The target is an acetylserotonin O-methyltransferase dimerisation domain-containing protein from Verrucomicrobiota. Its binding site combines helical surfaces, a loop rich in glycine and serine, and neighbouring strands.

Target sequence: MSSRDINLDGTEISVIKALGFGSSDVSGADLIAHCADLPIAELIDCLQGLMGIGYVVSDKSSFYKQEEVQQAHFRVNSGYMKDLREALDPRPEVKKSKRVRRE

Starting antibody Fv: VH: QVQLQQSGAELAKPGASVNLSCKASGYTFTKYFIHWVKQRPGQGLEWIGYIFPGNGLTSYNQQFKDKATLTADKSSSTAYMQLSRLTYEDSSVYYCARARPSIDDDYYGMDVWGTGTTVTVSS VL: DVLMTQIPLSLPVSLGDQASISCRSSQNLTTKFGTSLLEWYLQKPGQSPKLLIYKASNRFSGVPDRFSGSGSGTDFTLKISRVEAEDLGVYYCFQGLETPYTFGSGTKLEIK

Predicted complex (target, then binder):
Amino acid sequence: MSSRDINLDGTEISVIKALGFGSSDVSGADLIAHCADLPIAELIDCLQGLMGIGYVVSDKSSFYKQEEVQQAHFRVNSGYMKDLREALDPRPEVKKSKRVRRE
Amino acid sequence: QVQLQQSGAELAKPGASVNLSCKASGYTFTKYFIHWVKQRPGQGLEWIGYIFPGNGLTSYNQQFKDKATLTADKSSSTAYMQLSRLTYEDSSVYYCARARPSIDDDYYGMDVWGTGTTVTVSS
Amino acid sequence: DVLMTQIPLSLPVSLGDQASISCRSSQNLTTKFGTSLLEWYLQKPGQSPKLLIYKASNRFSGVPDRFSGSGSGTDFTLKISRVEAEDLGVYYCFQGLETPYTFGSGTKLEIK
């Protein structure tokens, strides 16, 4: 999948940035802390959506409340990391083949 | 320099409450967790819970759910732990410690600790 | 709750010896993604604990390279290649995978 096929809203962008693209997963507590301005219900809805399309993976298949998120671990799906990183770059793609603008 | 300054020793009677403080300096208080840890005299370490001052997120060890209440005051960069309905088993040193939320390959863990507050419960 | 068992409880050594401390957890501390959420702390006499190792094997800033952590799953080891007087105290392993977070019972490193 190329980066031009990725369509993210502002909340999804914030969550993916909060997870980052490092080699380690991020606990749900850390994710909530990174997204401190985001209501937990919005974060849960966003995570479920991102997991449903496969951009985010977790050790839990579902969660409905804050405590369950706090116990889970998340990362960006390695199969989409390059494409998601490129999709999050707001600059012209002269050095990249495609760019997807959202907002 | 990064510091966590804990309040002074507390002497309390059974059944009373105490409020322990942990004042942060040298870093952005709202961007780090504050953990609380109990150590009975000559004993090991026991995790009580954490608070994230940025949004008030908390987590408690179930054993302390009815004992400890964690709060934070952003304006004074101070975290608090109230211990209620004190018993002799609450006599301990209580530490606060900060921990950054992990991201990418950055370090994490309780990297800065306060010096501890001794609570003594006696009649 | 995740039980953390440390062996030995007391470890007398001579300066310059190698020391090895074992920590075993009742649950797997390694996530599906390969991250081991195991930390080591040292509490020197009369002091607050200090972070030594995070994610099982990463030395925290300023920790001498004579300290090394290893292991995954349920079995973890802290090694000190040449013990110095400043290394004396109680070592705790700690799991940060699931709440309540838990410490091991401690291993006292002391001069024989």

All structures and binding verdicts here come from computation, and none from experiment. Binder residues carry H: or L: for the heavy or light chain, and target residues have no prefix. Numbering runs sequentially along each chain.

The first design combines H:F33V, H:F52W and L:T99S. Initially, H:F33 rests against A29, D30 and A33, H:F52 touches A33, and L:T99 hydrogen-bonds to Q71. Predicted affinity falls sharply, and the starting design stays. No reliable pose emerges, so contacts cannot explain the loss.

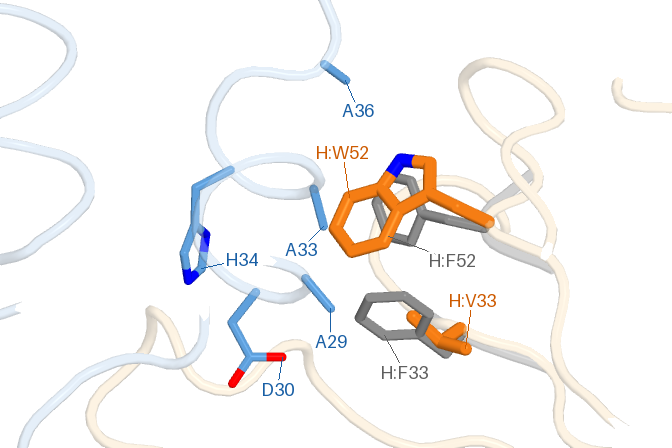
H:F52W and H:F33V are overlaid on the earlier pose near A29, D30 and A33, with old side chains gray, new ones orange and the target blue. In every panel, a dashed line is a polar contact in that particular model; a bond that most other predictions lack is treated as absent in the text.

Next come H:F52Y, H:D104G and L:E98L. The phenylalanine touches A33, the aspartate hydrogen-bonds to the F21 backbone, and the glutamate grazes Q71. This design comes out ahead in the prediction, and all three substitutions carry forward. H:Y52 adds a hydrogen bond to the A33 backbone, H:G104 bonds backbone to backbone with A18, and L:L98 remains peripheral. Glycine may let CDR-H3 settle more comfortably, though its contribution is not isolated.

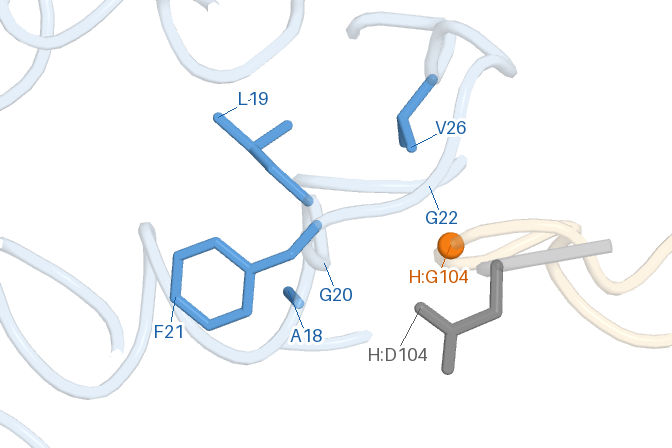
H:D104G is shown beside A18, L19, G20 and F21.

H:S102R, L:T31Y and L:L37P alter a serine whose backbone bonds to D30, a threonine contacting D25 and H73, and a leucine against H73. Predicted affinity is essentially unchanged, and none is kept. The arginine lies against D30, while both light-chain positions lose steady contact, so gains and losses may cancel.

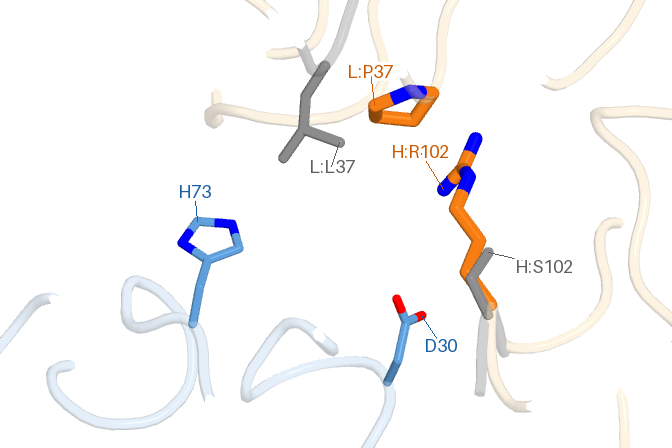
H:S102R and L:L37P appear with D30 and H73.

Another design tries H:G54Y, H:L57P and L:T99N. The glycine grazes A36, the leucine nestles against I32, Q66 and Q70, and the threonine bonds to Q71. It ranks far worse than the best design so far and has no dependable pose. Proline might distort CDR-H2, but that is conjecture.

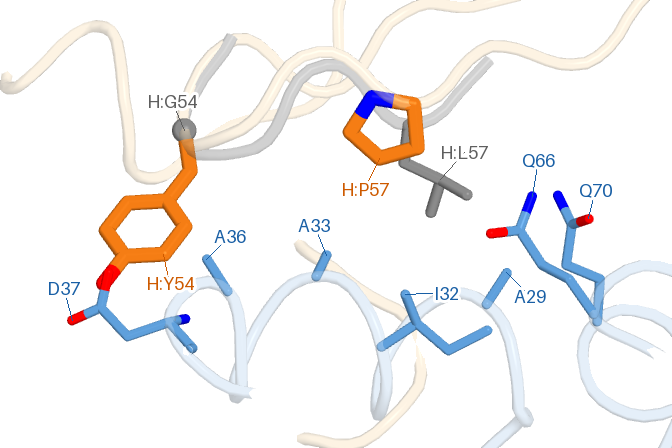
H:L57P and H:G54Y are overlaid on the earlier pose near I32, A36 and Q70.

H:Y52E, H:I103V and L:F33L replace the ring on A33, the isoleucine against A18, D30 and H34, and the ring against D25, V57, S58 and R75. Predicted affinity is much lower. The binder cannot be placed reliably, perhaps because several packing surfaces shrink together.

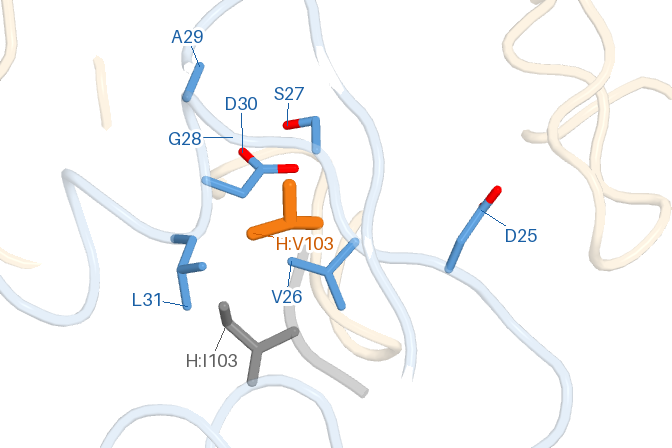
H:I103V is overlaid on the earlier pose near V26, A29 and D30.

H:A99K changes a residue without steady target contact, and L:L37A shortens the leucine against H73. Predicted affinity rises, making this the best design so far, and both substitutions carry forward. Neither new residue steadily touches the target, but the backbones of H:P101 and H:S102 gain hydrogen bonds to H34, while H:G104 loses its bond to A18. The benefit may be indirect, through repositioning of CDR-H3.

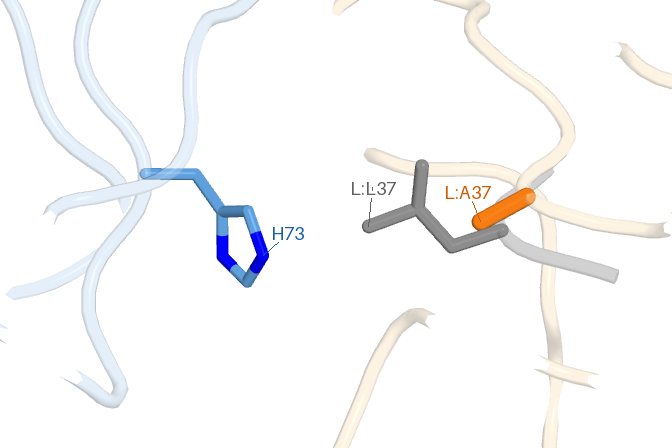
L:L37A is shown with H73.

The next pair is H:G54K and H:I103F. The glycine skims A36, and the isoleucine now fits against A18, G20 and H34. The pair is predicted to weaken binding greatly. Lysine reaches A36, but phenylalanine retains only A18, and H:P101 loses its bond to H34. The ring may fit poorly where the branched chain sits.

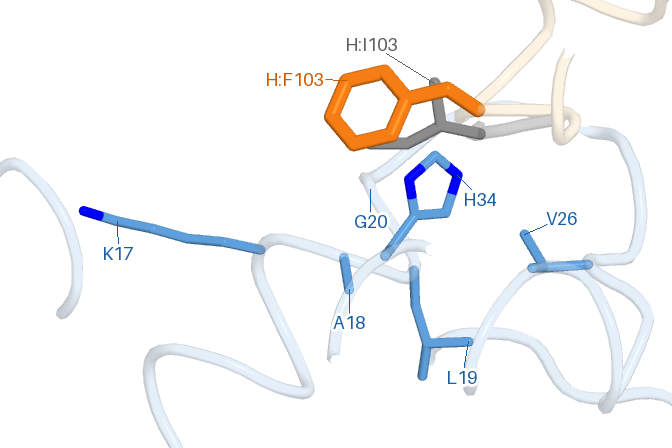
H:I103F appears among A18, G20 and H34.

H:G54F, H:T58V and H:S102E change the glycine near A36 and two residues that bond through their backbones, the threonine to Q70 and the serine to D30 and H34. This design comes out far behind in the prediction. Those bonds survive and phenylalanine meets A36 and D37, but glutamate brings negative charge close to D30. Repulsion plausibly contributes.

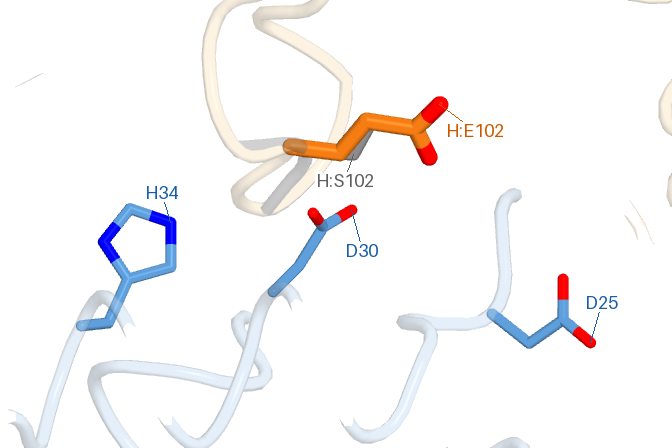
H:S102E is shown with D25, D30 and H34.

H:F33W, H:P101R and H:G104N follow. The phenylalanine and proline together cover A29, D30, A33 and H34, while the glycine now bonds to the L19 backbone. Predicted affinity falls steeply. No trustworthy pose results, though crowding is conceivable because every replacement is larger.

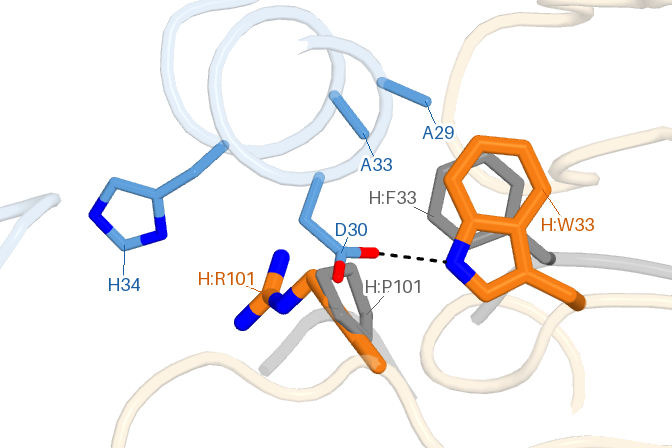
H:F33W and H:P101R appear with A29, D30, A33 and H34.

Two isomer swaps, H:I103L and L:L97I, affect the isoleucine against A18, G20 and H34 and a leucine that touches H73 and bonds to it through its backbone. The design ranks worse. H:L103 keeps only A18, and L:I97 touches H73 without the hydrogen bond. Branching seems to matter even when size is unchanged.

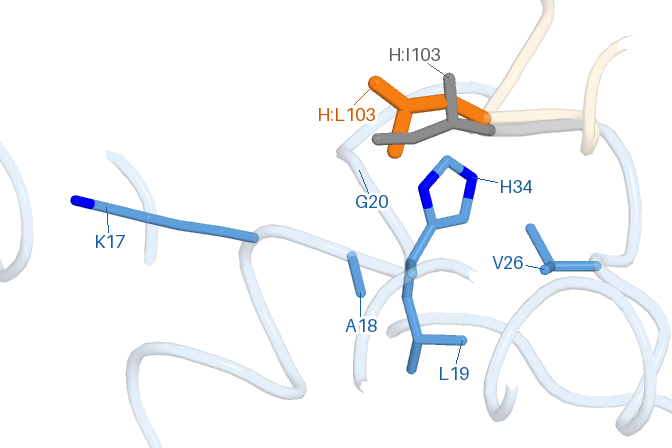
H:I103L is drawn among A18, G20 and H34.

Now consider H:N55S, H:L57R and H:S102T. The asparagine bonds to the I32 backbone and touches A36, the leucine contacts A29, I32, Q66 and Q70, and the serine's backbone holds D30 and H34. Predicted affinity is far lower. There is no reliable pose, but arginine may be ill suited to the leucine's partly nonpolar patch.

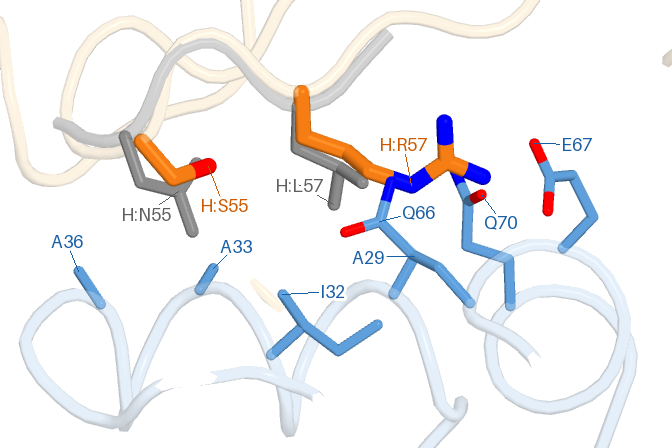
H:L57R and H:N55S are overlaid on the earlier pose near I32, A36 and Q66.

H:N55Q lengthens the asparagine bonded to I32, and H:G104D returns aspartate to the position bonded to L19. Together they are predicted to weaken binding substantially. Both bonds disappear, although glutamine still touches A36 and aspartate bonds to the F21 and G22 backbones. The new bonds apparently do not compensate for a poorer fit.

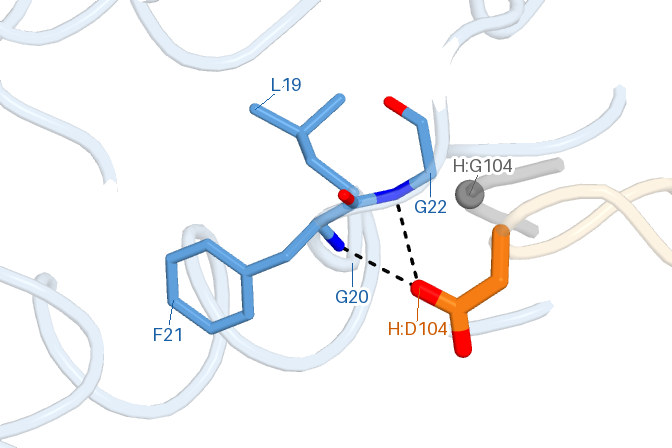
H:G104D is shown beside L19, G20, F21 and G22.

H:Y50T, H:L57R and L:F33W replace the tyrosine bonded to Q70, the leucine against that same glutamine, and the ring against D25, V57, S58 and R75. The combination ranks far worse. With no credible pose, the cause remains unresolved.

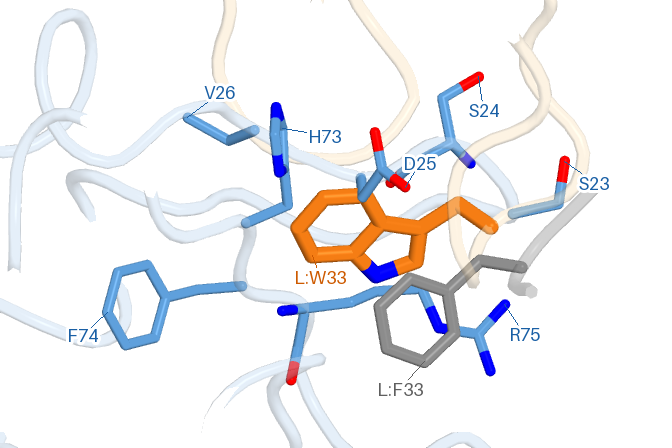
L:F33W is overlaid on the earlier pose near D25, H73 and R75.

Another design carries H:F33I, H:D105V and L:T99Y. The phenylalanine covers A29, D30 and A33, the aspartate hydrogen-bonds to S23 and S24, and the threonine bonds to Q71. Predicted affinity falls a long way. The pose is uncertain, but valine's side chain cannot make the aspartate's hydrogen bonds, which is one likely cost.

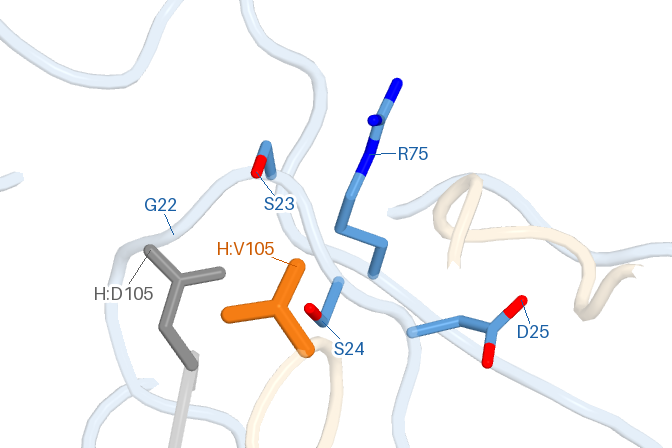
H:D105V is overlaid on the earlier pose near G22, S23 and S24.

H:S102L and L:T35I replace the serine bonded to D30 and H34 and a threonine bonded to the D25 backbone. The prediction puts this pair far behind. Leucine keeps the backbone bonds and presses against S24, V26 and D30, but isoleucine merely brushes S24, and H:F33, H:P101 and H:I103 each lose contact in places. Added bulk may unsettle the neighbours.

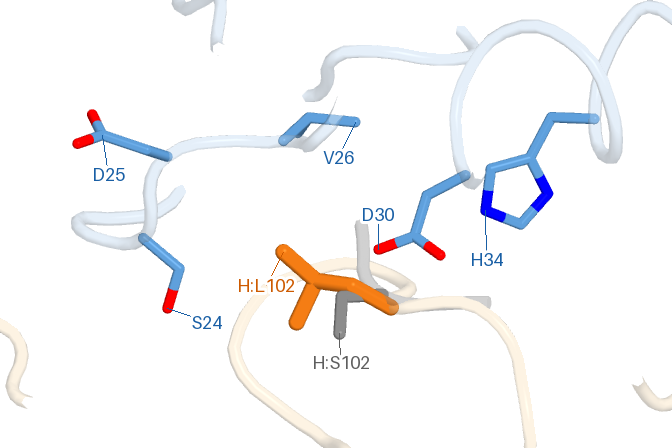
H:S102L appears with S24, V26, D30 and H34.

H:S102L is also tried with L:K32L and L:T99V. Beforehand, the serine bonds to D30 and H34, the lysine to the S58 backbone, and the threonine to Q71. Predicted affinity is much lower. H:L102 keeps its bonds and touches S24 and V26, whereas L:L32 shifts to D59 and L:V99 only grazes Q71. Nonpolar contact seems a poor exchange for these light-chain hydrogen bonds.

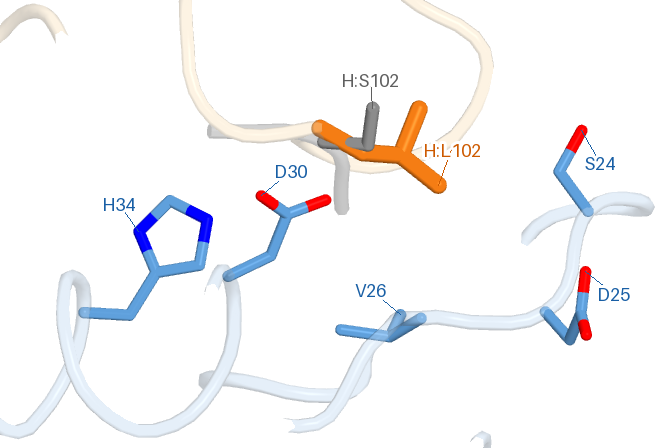
H:S102L is drawn near S24, D25 and V26.

H:F33T and H:G54D replace the ring over A29, D30 and A33 and the glycine beside A36. The design ranks far worse and yields no reliable pose. Losing the ring's fit may contribute, but the two effects cannot be separated.

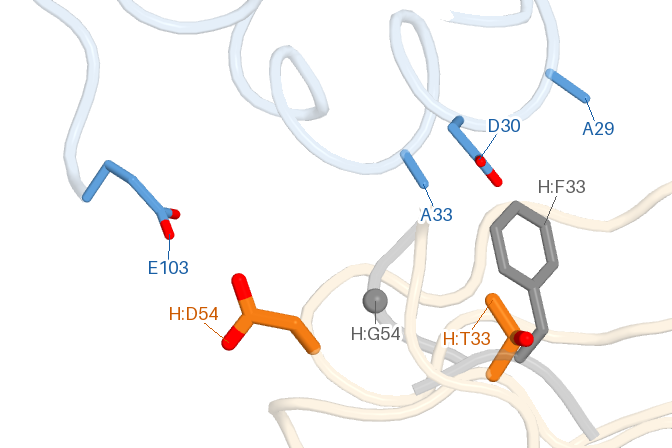
H:F33T and H:G54D are shown with A29, D30 and A33.

The best design overall carries H:F52Y, H:A99K, H:D104G, L:L37A and L:E98L. Its predicted affinity is far higher than that of the start, and its interface is modelled with confidence.

Its sequence: VH: QVQLQQSGAELAKPGASVNLSCKASGYTFTKYFIHWVKQRPGQGLEWIGYIYPGNGLTSYNQQFKDKATLTADKSSSTAYMQLSRLTYEDSSVYYCARKRPSIGDDYYGMDVWGTGTTVTVSS VL: DVLMTQIPLSLPVSLGDQASISCRSSQNLTTKFGTSALEWYLQKPGQSPKLLIYKASNRFSGVPDRFSGSGSGTDFTLKISRVEAEDLGVYYCFQGLLTPYTFGSGTKLEIK

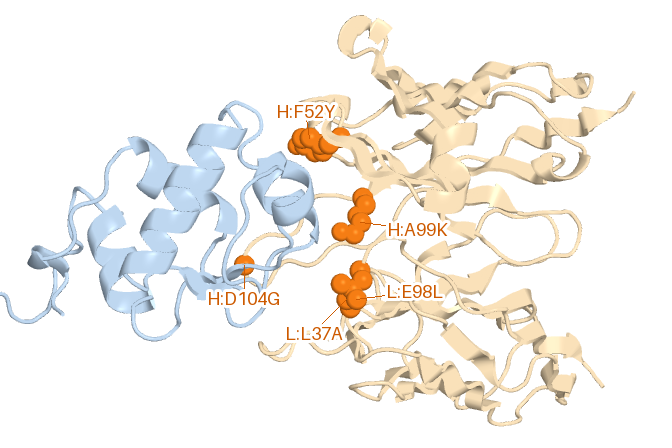
The whole complex shows the target in pale blue, the binder in pale orange and the substituted side chains as orange spheres.

Because substitutions always come in groups, preferences at single positions remain inferences. Around A29 to A36, the predictions favor close packing by phenylalanine at H:33, tyrosine at H:52, leucine at H:57 and proline at H:101, with H:N55 bonding to I32 and H:Y50 to nearby Q70. In CDR-H3 they favor serine at H:102, isoleucine at H:103 against A18, G20 and H34, glycine at H:104, and aspartate at H:105 for S23 and S24. In the light chain they favor L:F33 against the strands, L:L97 at H73, and polar residues at L:31, L:32, L:35 and L:99 for D25, S58 and Q71, while L:37 can be small.

Designs fare poorly in the predictions when they put negative charge beside D30, replace H:G54, reshape the main packing residues, or trade hydrogen-bonding side chains for hydrophobic ones.